Target, a DUF7489 domain-containing protein from Catenulispora: MFSLRRSHRNEAWEGMVVDKKRGMTDGSSMYFYLKVRVSDGSTKRVRVHRDLWKTLEDGDTVVKAAGAEPVKK

Starting binder, an antibody Fv: VH: QVQLKESGPGLVAPSQSLSITCTVSGLSGGIYIDNWVRQPPGKGLEWLGMIYKNGNTSYNSTLKSRLSISKDNSKSQIFLKMNSLQTIDDARYYCVREYFLRNLLVYWGQGTLVTVSA VL: QAVVTQESALTTSPGETVTLTCRSSTGAVKTGHFANWVQEKPDHLFTGLIGAKGRRVPGVPARFSGSLIGDKAALTITGAQTEDEAIYFCALLYDNLWVFGGGTKLTVL

Backbone model:
């Protein structure tokens, strides 16, 4: 069992989209994620809602406030 | 206007360590990352590593066992240390300020020449 | 380790359009490689020109533009000038590691 989007809810960060991927869960549901170069030197794989994922391109800036979903900047 | 200036030893004996200081002056806003780059005589550029504003580092994979990048925010200085120098390390060494949100290697220092010789 | 490859030398004339290219050994250059273009003039004077998505460094003349063409990153100089004679380096970012190309010597005659 892999955690823990809930444990990341209060994280805040700003970064640049490096890559976009979509895939399928074990339950055959689609998921959408971004590979993000974060301003602190980390790289994150971030699961996002389909609508946000469709609006982003590689090189776009994404911002996440604590307790909020990521948004295109 | 941001200015970067490298200060190094000039001449280094083989197998000794190199220490270079980059001093940053002028106003600097935004999210930046400081990089070290070198240019051997008559050759192209080689990226050595970077340090994020928070102190996290990333290094050239072939050199990382010999490199250490650090900084002192109170003095606006970035430091490069390289161990076990050989003549293949002859180069002009540059610090370069990158601006994160535009992914731009914007400000370059004038570089400092380092020669490894007996 | 990825290798970034550029033309060794190109020659153009004042007023001409010239395109310099930057190839990655790992495959097509993508926006997420954040291609950068840097100019070297004598003596060892380096100036950033272009960053990711063709973003121009403030103060860089509009004749310099960056793009992706086919599988390569490209620097285009539209209406080259004699002062554009220089060495041009590209850099690509791979998982927080910058890799520079070998540089292109541009001669403007």
């Amino acid at each position: 069992m892999f955690s823990l989007r809930r444990s990341h809810r209060n994280e805040a960060w700003e970064g640049m989209v490096v890559d976009k991927k979509r895939g399928m869960t074990d339950g055959s549901s689609m998921y959408f994620y971004l590979k993000v170069r974060v301003s602190d030197g980390s790289t994150k794989r971030v699961r996002v809602h389909r609508d946000l994922w469709k609006t982003l391109e590689d090189g776009d800036t994404v911002v996440k406030a604590a307790g909020a979903e990521p948004v295109k900047k | 206007q941001v200015q970067l200036k490298e200060s190094g030893p000039g001449l280094v004996a083989p197998s000794q360590s190199l220490s270079i200081t980059c001093t940053v002056s002028g106003l600097s806003g935004g999210i930046y990352i400081d990089n070290w780059v070198r240019q051997p005589p008559g050759k192209g550029l080689e990226w050595l590593g970077m340090i994020y504003k928070n102190g996290n580092t990333s290094y050239n994979s072939t050199l990382k066992s010999r490199l250490s990048i650090s900084k002192d925010n109170s003095k606006s200085q970035i430091f490069l240390k390289m161990n076990s120098l050989q003549t293949i390390d002859d180069a002009r060494y540059y610090c370069v300020r990158e601006y994160f949100l535009r992914n731009l290697l914007v400000y370059w220092g004038q570089g400092t020449l380092v020669t490894v010789s007996a | 380790q990825a290798v970034v490859t550029q033309e060794s030398a190109l020659t153009t004339s004042p007023g001409e359009t010239v395109t310099l290219t930057c190839r990655s050994s790992t495959g097509a250059v993508k926006t997420g490689h954040f291609a950068n273009w840097v100019q070297e003039k004598p003596d060892h004077l380096f100036t950033g020109l272009i960053g990711a998505k063709g973003r121009r460094v403030p103060g860089v003349p509009a004749r310099f533009s960056g793009s992706l063409i086919g599988d390569k990153a490209a620097l285009t100089i539209t209406g080259a000038q004699t002062e554009d004679e220089a060495i041009y380096f590209c850099a690509l970012l791979y998982d927080n590691l910058w890799v520079f190309g070998g540089g292109t010597k541009l001669t403007v005659l």

The site spans strands and loops of the target, with Arg37 surrounded by antibody side chains, acidic Glu14, Asp40, Asp58 and Asp60, and nonpolar Met16 and Val18. Antibody residues are marked HC (heavy chain) or LC (light chain) and numbered sequentially along each chain; unmarked residues are the target's. Each trial is compared with the reference, the best design so far. All structures and effects come from computation, not experiment.

If we introduce HC p.Ile31Asn, HC p.Tyr52Trp and LC p.Gly32Leu, should we expect the binder to improve?

Prediction: No, expect a large decline. HC Trp52 still lies against Ser39 to Gly41 but lacks tyrosine's hydrogen bond to Arg37. The HC Glu98 salt bridge to Arg37 and the HC Asn54 bond to the Asp40 backbone also go, perhaps displaced by the larger ring. The other mutated positions keep their contacts, though neither can be cleared of blame.

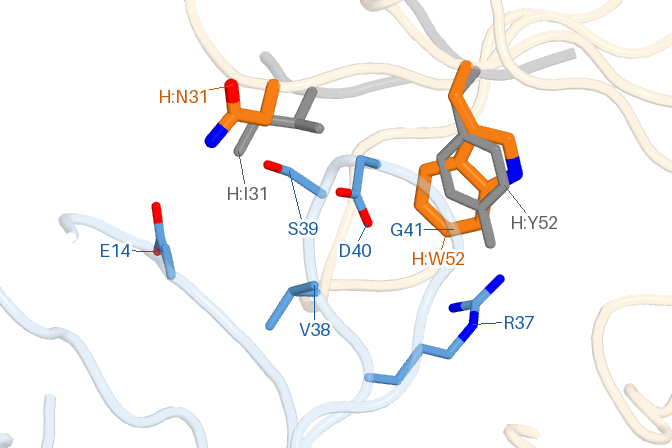
HC p.Tyr52Trp and HC p.Ile31Asn near Arg37 and Ser39 to Gly41, with old side chains gray, new ones orange and target residues blue. Dashes in these pictures mark polar contacts in a single prediction; the description keeps to bonds found in a majority of the models.

I hope you don't mind my asking, but do LC p.Lys53Arg and LC p.Leu93Phe reduce the hold on the target?

Prediction: Yes, the hold is reduced. LC Arg53 keeps lysine's salt bridge to Asp60, and LC Phe93 rests against Arg37 as leucine does. Neither gains a partner, while LC Asn96 loses its hydrogen bond to Arg37.

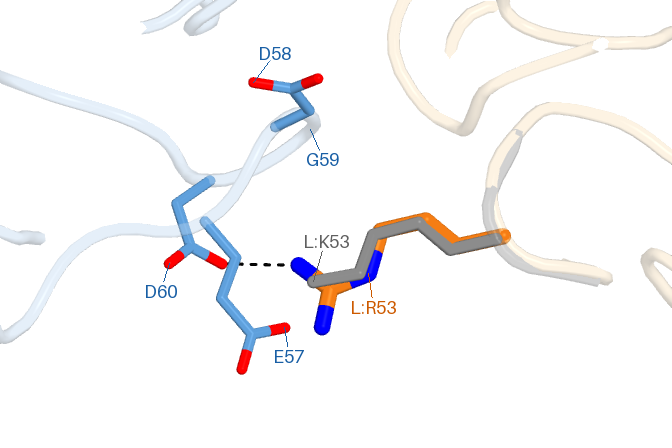
LC p.Lys53Arg beside Glu57 to Asp60.

Is HC p.Leu101Ile with HC p.Asn103Glu something I'd regret ordering, binding-wise?

Prediction: Probably; binding gets much worse, and no reliable complex emerges. In the reference, these CDR-H3 residues touch Glu14 and hydrogen-bond to Arg37, respectively. Branching near the backbone or added negative charge might upset the loop, but the cause is unresolved.

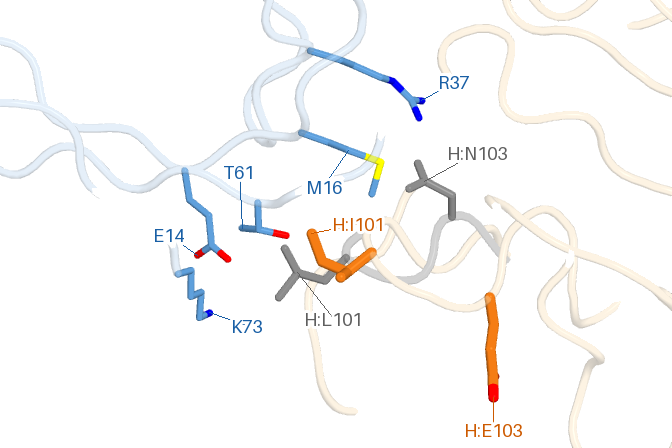
HC p.Leu101Ile and HC p.Asn103Glu with Glu14, Met16 and Arg37.

How do HC p.Ile33Met and HC p.Asn103Gln change binding?

Prediction: They erode it. The longer HC Gln103 keeps the hydrogen bond to Arg37 and reaches Met16, while HC residue 33 still only grazes Arg37. HC Tyr52 loses its bond to that arginine, possibly because longer neighbours disturb the fit.

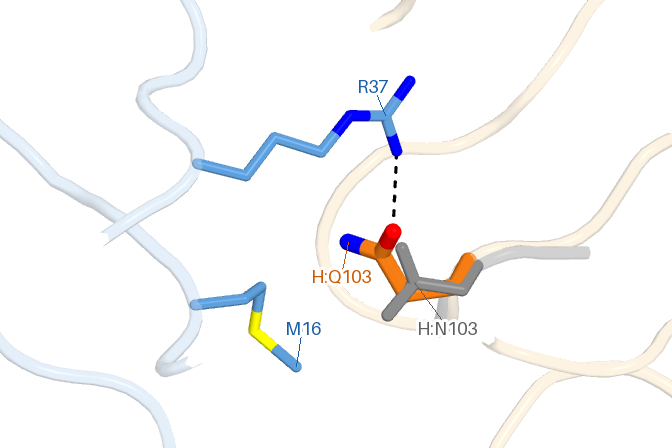
HC p.Asn103Gln beside Met16 and Arg37.

Does HC p.Leu101His with LC p.Thr31Lys favour binding or disfavour it?

Prediction: Favours it, and this becomes the reference. In CDR-H3, histidine adds a hydrogen bond to Glu14, which leucine can only touch. In CDR-L1, lysine keeps threonine's contact with Asp58 and forms a salt bridge with Glu57. Both suit acidic partners, so either or both may account for the gain.

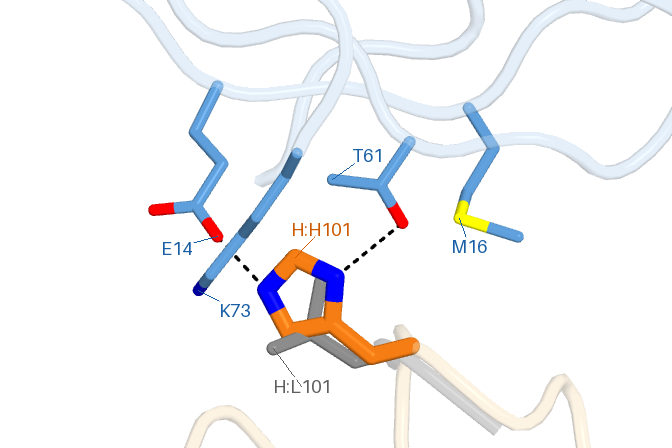
HC p.Leu101His near Glu14 and Thr61.

Would you keep the variant with HC p.Asn56Tyr and LC p.Phe34Thr, or drop it?

Prediction: Drop it; binding suffers badly. HC Tyr56 leans on Gly41 but gives up asparagine's hydrogen bond to the Asp40 backbone. LC Thr34 still touches Met16 but loses Val18, so it probably covers this nonpolar patch less well than phenylalanine.

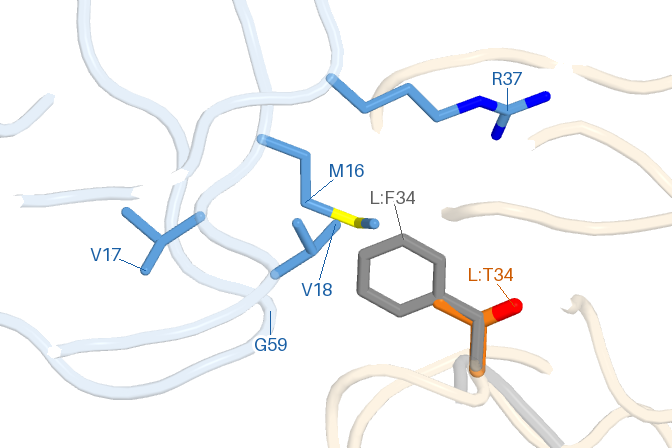
LC p.Phe34Thr by Met16 and Val18.

Should we expect an improvement from HC p.Asn54Arg and LC p.Phe34Tyr?

Prediction: No, expect a steep decline. LC Tyr34 keeps the nonpolar contacts and adds a hydrogen bond to the Val17 backbone. However, HC Arg54 hardly reaches Asp40, despite their opposite charges. HC residues 54 and 56 both lose their bonds to its backbone, the latter shifting to Gly41, and LC Lys53 loses a salt bridge to Glu57. Arginine may be too long for this loop.

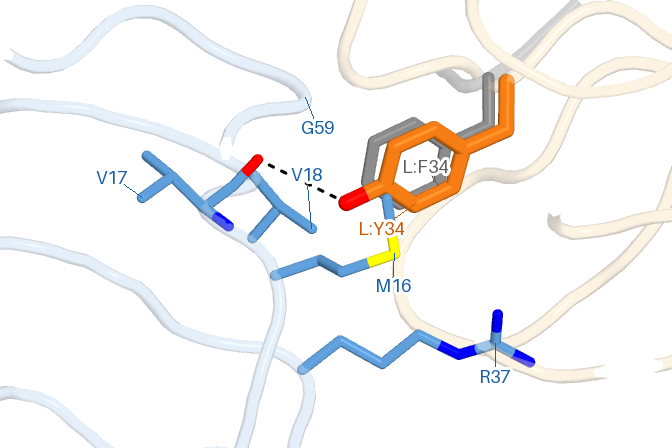
LC p.Phe34Tyr by Met16, Val17 and Val18.

May I ask whether HC p.Tyr52Asp and LC p.Phe34Met loosen the hold?

Prediction: Yes, greatly, and the model cannot place the binder with confidence. The mutations remove the rings covering Ser39 to Gly41 and the Met16/Val18 patch. The new aspartate might also be repelled by Asp40.

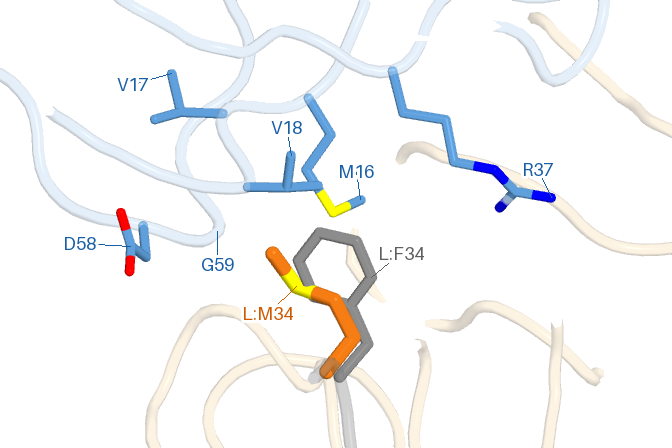
LC p.Phe34Met with Met16 and Val18.

Would I regret ordering HC p.Ile33Val with LC p.Leu93Phe?

Prediction: No, binding improves, and this becomes the reference. HC Val33 skims Arg37 as isoleucine does, and HC Tyr52 now also presses against that arginine. LC Phe93 keeps leucine's contact, with the LC Asn96 bond to Arg37 lost again. Since LC Phe93 also appears in an earlier decline, the smaller valine may be what helps, but it is not tested alone.

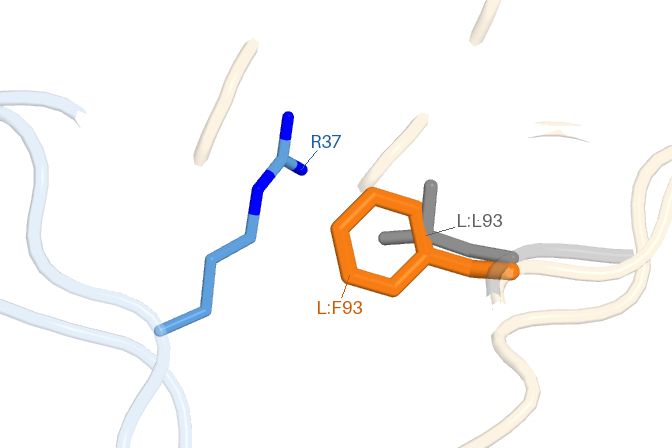
LC p.Leu93Phe beside Arg37.

What do HC p.Tyr52Phe and LC p.Phe93Leu do to binding?

Prediction: They leave it about as is, so the reference stays. HC Phe52 still covers Ser39 to Gly41 but, lacking a hydroxyl, lets go of Arg37. With LC Leu93 restored, LC Asn96 regains its bond to Arg37. The loss and gain may cancel.

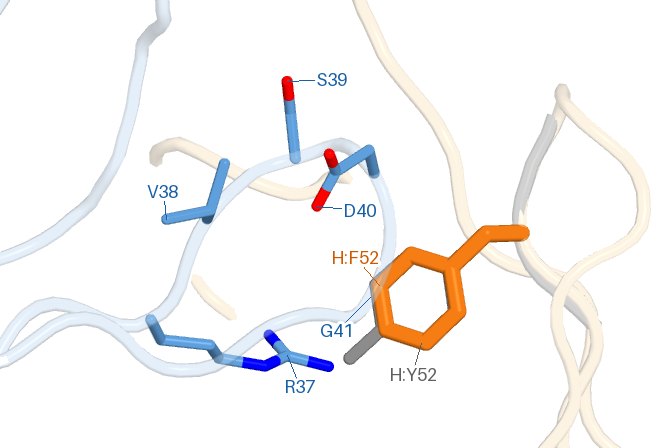
HC p.Tyr52Phe near Arg37 and Ser39 to Gly41.

Do HC p.Tyr52Phe, HC p.Asn103Gly and LC p.Phe93Leu together favour binding or disfavour it?

Prediction: They favour it, and all three enter the reference. Only the glycine differs from the previous trial, so it earns the credit in this setting. HC Asn103 touches Met16 in the outgoing reference, whereas glycine scarcely does, and the LC Gly32 backbone gains a hydrogen bond to Asp58. Removing the side chain may let the loops settle more snugly.

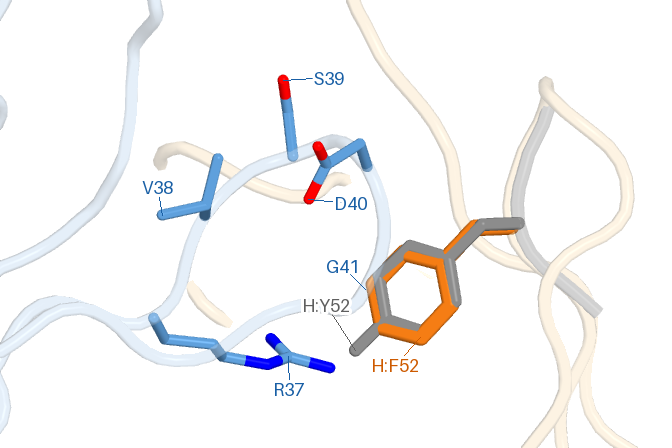
HC p.Tyr52Phe with Arg37 to Gly41.

Would you keep or drop HC p.Tyr32His with HC p.Tyr99Ile?

Prediction: Either way; binding hardly shifts, and the reference stands. Neither position touches the target consistently, before or after. LC Lys31 makes added contact with Glu57, to no evident benefit.

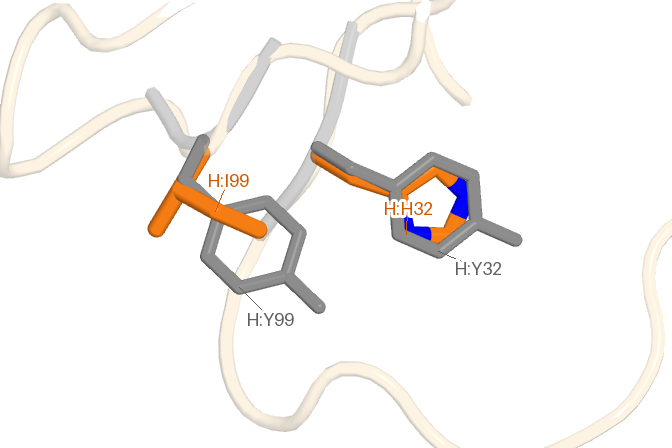
HC p.Tyr32His and HC p.Tyr99Ile, with no target residue close enough to draw.

If we introduce LC p.Gly32Asp and LC p.Lys53Phe, should the binder improve?

Prediction: No, expect a large decline. LC Asp32 trades glycine's backbone bond to Asp58 for a salt bridge with Lys35. LC Phe53 touches Met16, Asp58 and Gly59 but cannot replace lysine's salt bridges to Glu57 and Asp60. LC Lys31 switches from Glu57 to Asp58, and HC Asn54 loses its Asp40 bond. Making the binder less positive beside this acidic loop plausibly shifts the whole fit.

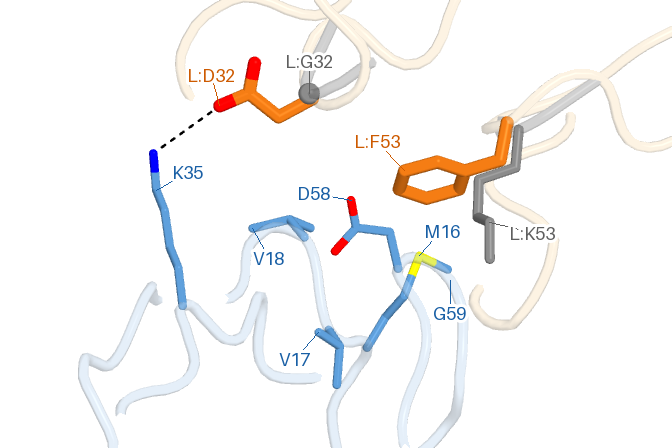
LC p.Lys53Phe and LC p.Gly32Asp with Met16, Lys35, Asp58 and Gly59, the old binder laid onto the new pose.

If you don't mind my asking, do HC p.Tyr99Ile and HC p.Val106Glu reduce the hold?

Prediction: No, the hold is essentially unaffected, and the reference stays. Both lie in CDR-H3, yet neither old nor new side chains steadily engage the target, which probably explains why even a new charge is tolerated.

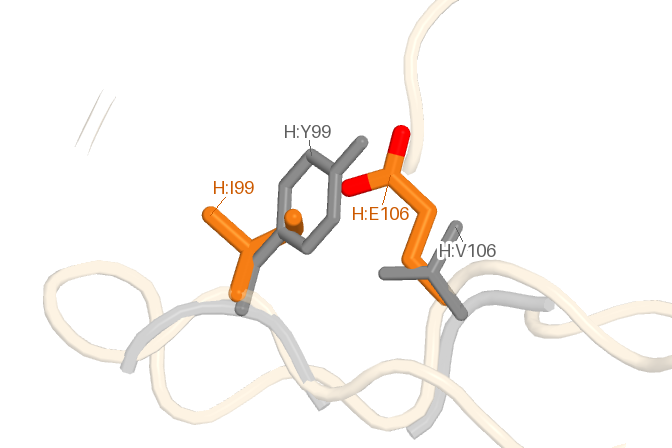
HC p.Tyr99Ile and HC p.Val106Glu, with no target residue near enough to show.

Is HC p.Tyr32His with HC p.Asn54Ser an order I'd regret?

Prediction: Not really; binding is about unchanged, as is the reference. HC residue 32 remains out of steady contact. HC Ser54 reproduces asparagine's hydrogen bond to the Asp40 backbone, suggesting that a short polar side chain suffices.

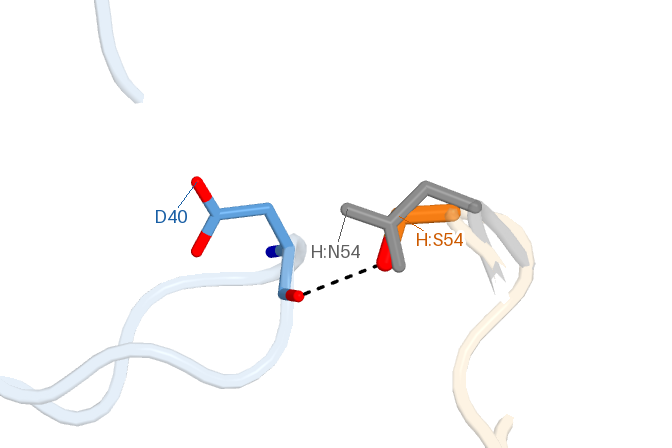
HC p.Asn54Ser beside Asp40.

How do HC p.His101Gln and LC p.Gly32Gln change binding?

Prediction: They erode it severely. HC Gln101 still hydrogen-bonds to Glu14 and, through its backbone, to Thr61, but loses the ring's close fit against Glu14, Gly15 and Thr61. LC Gln32 touches Val18 and Asp58 but forfeits glycine's backbone bond. Either loss could matter.

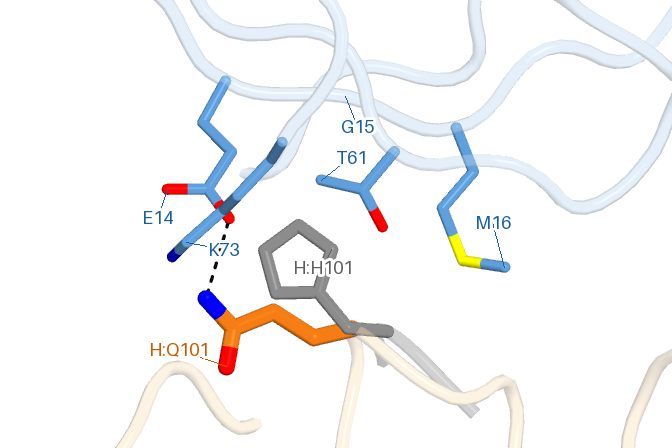
HC p.His101Gln near Glu14, Gly15 and Thr61.

Does HC p.Phe52Glu with LC p.Asp95Leu favour or disfavour binding?

Prediction: Strongly disfavours it, leaving no dependable pose. Glutamate puts a negative charge where a ring meets Asp40, and leucine cannot form the salt bridge that LC Asp95 makes with Lys35. Both look like chemical mismatches.

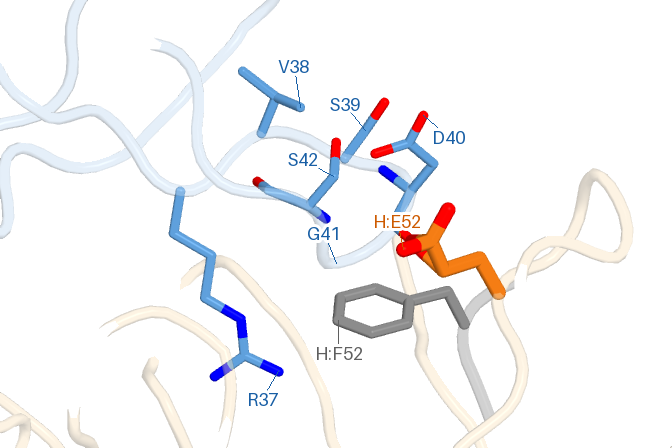
HC p.Phe52Glu with Arg37, Ser39, Asp40 and Gly41.

Would you keep or drop the combination of HC p.Phe100Met, LC p.Gly32Tyr and LC p.Arg55Lys?

Prediction: Drop it; binding suffers heavily, and no convincing arrangement is found. In the reference, HC Phe100 spans Gly15, Met16 and Arg37 to Ser39, the LC Gly32 backbone bonds to Asp58, and LC Arg55 bonds to the Gly59 backbone. Losing the broad ring or crowding the glycine position could be responsible; the effects cannot be separated.

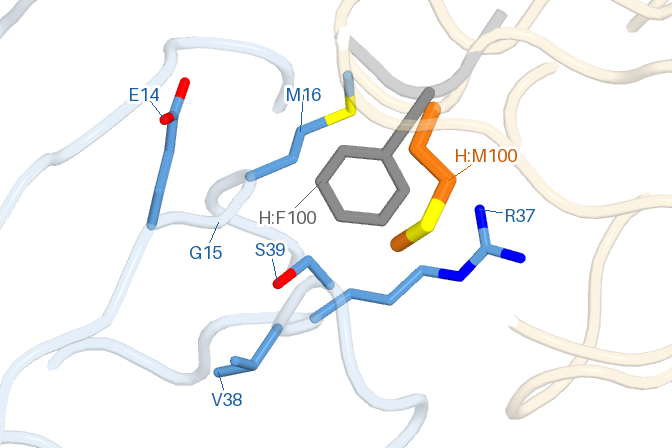
HC p.Phe100Met with Gly15, Met16 and Arg37 to Ser39.

The best design carries HC p.Ile33Val, HC p.Tyr52Phe, HC p.Leu101His, HC p.Asn103Gly and LC p.Thr31Lys. It is predicted to bind far better than the start, with a confidently modelled interface.

Its sequence: VH: QVQLKESGPGLVAPSQSLSITCTVSGLSGGIYVDNWVRQPPGKGLEWLGMIFKNGNTSYNSTLKSRLSISKDNSKSQIFLKMNSLQTIDDARYYCVREYFHRGLLVYWGQGTLVTVSA VL: QAVVTQESALTTSPGETVTLTCRSSTGAVKKGHFANWVQEKPDHLFTGLIGAKGRRVPGVPARFSGSLIGDKAALTITGAQTEDEAIYFCALLYDNLWVFGGGTKLTVL

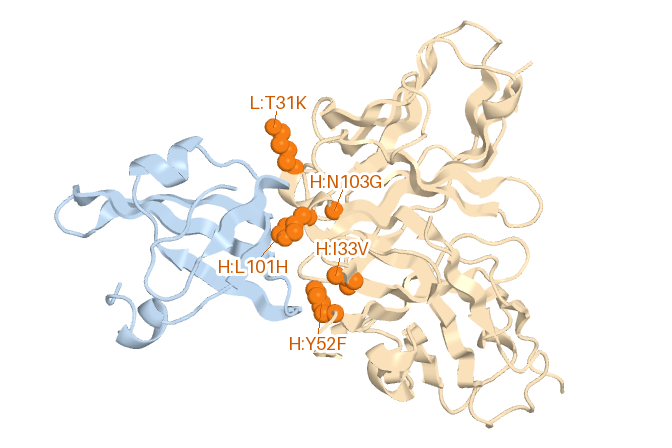
The whole final complex, with the target pale blue, the binder pale orange and side chains that differ from the start as orange spheres.

What, then, does this target want from a binder?

The predictions favour aromatic rings on its exposed strands and loop: HC Phe100 across the centre, phenylalanine or tyrosine at HC 52 over Ser39 to Gly41, and LC Phe34 on Met16 and Val18. They favour complementary charges, with LC Lys31 and LC Lys53 at Glu57 and Asp60, HC Glu98 at Arg37, and LC Asp95 at Lys35. Polar partners complete the fit: HC His101 for Glu14 and Thr61, LC Asn96 for Arg37, LC Arg55 for the Gly59 backbone, and short donors at HC 54 and 56 for the Asp40 backbone. Small residues appear best at HC 103 and LC 32, and perhaps HC 33, while HC 32, 99 and 106 tolerate the changes tried.

The predictions argue against acids at HC 52, bulky residues at HC 54 and 56, any tested replacement of LC Gly32, and removing the rings or salt bridges. Because these mutations come in combinations, each individual warning remains an inference.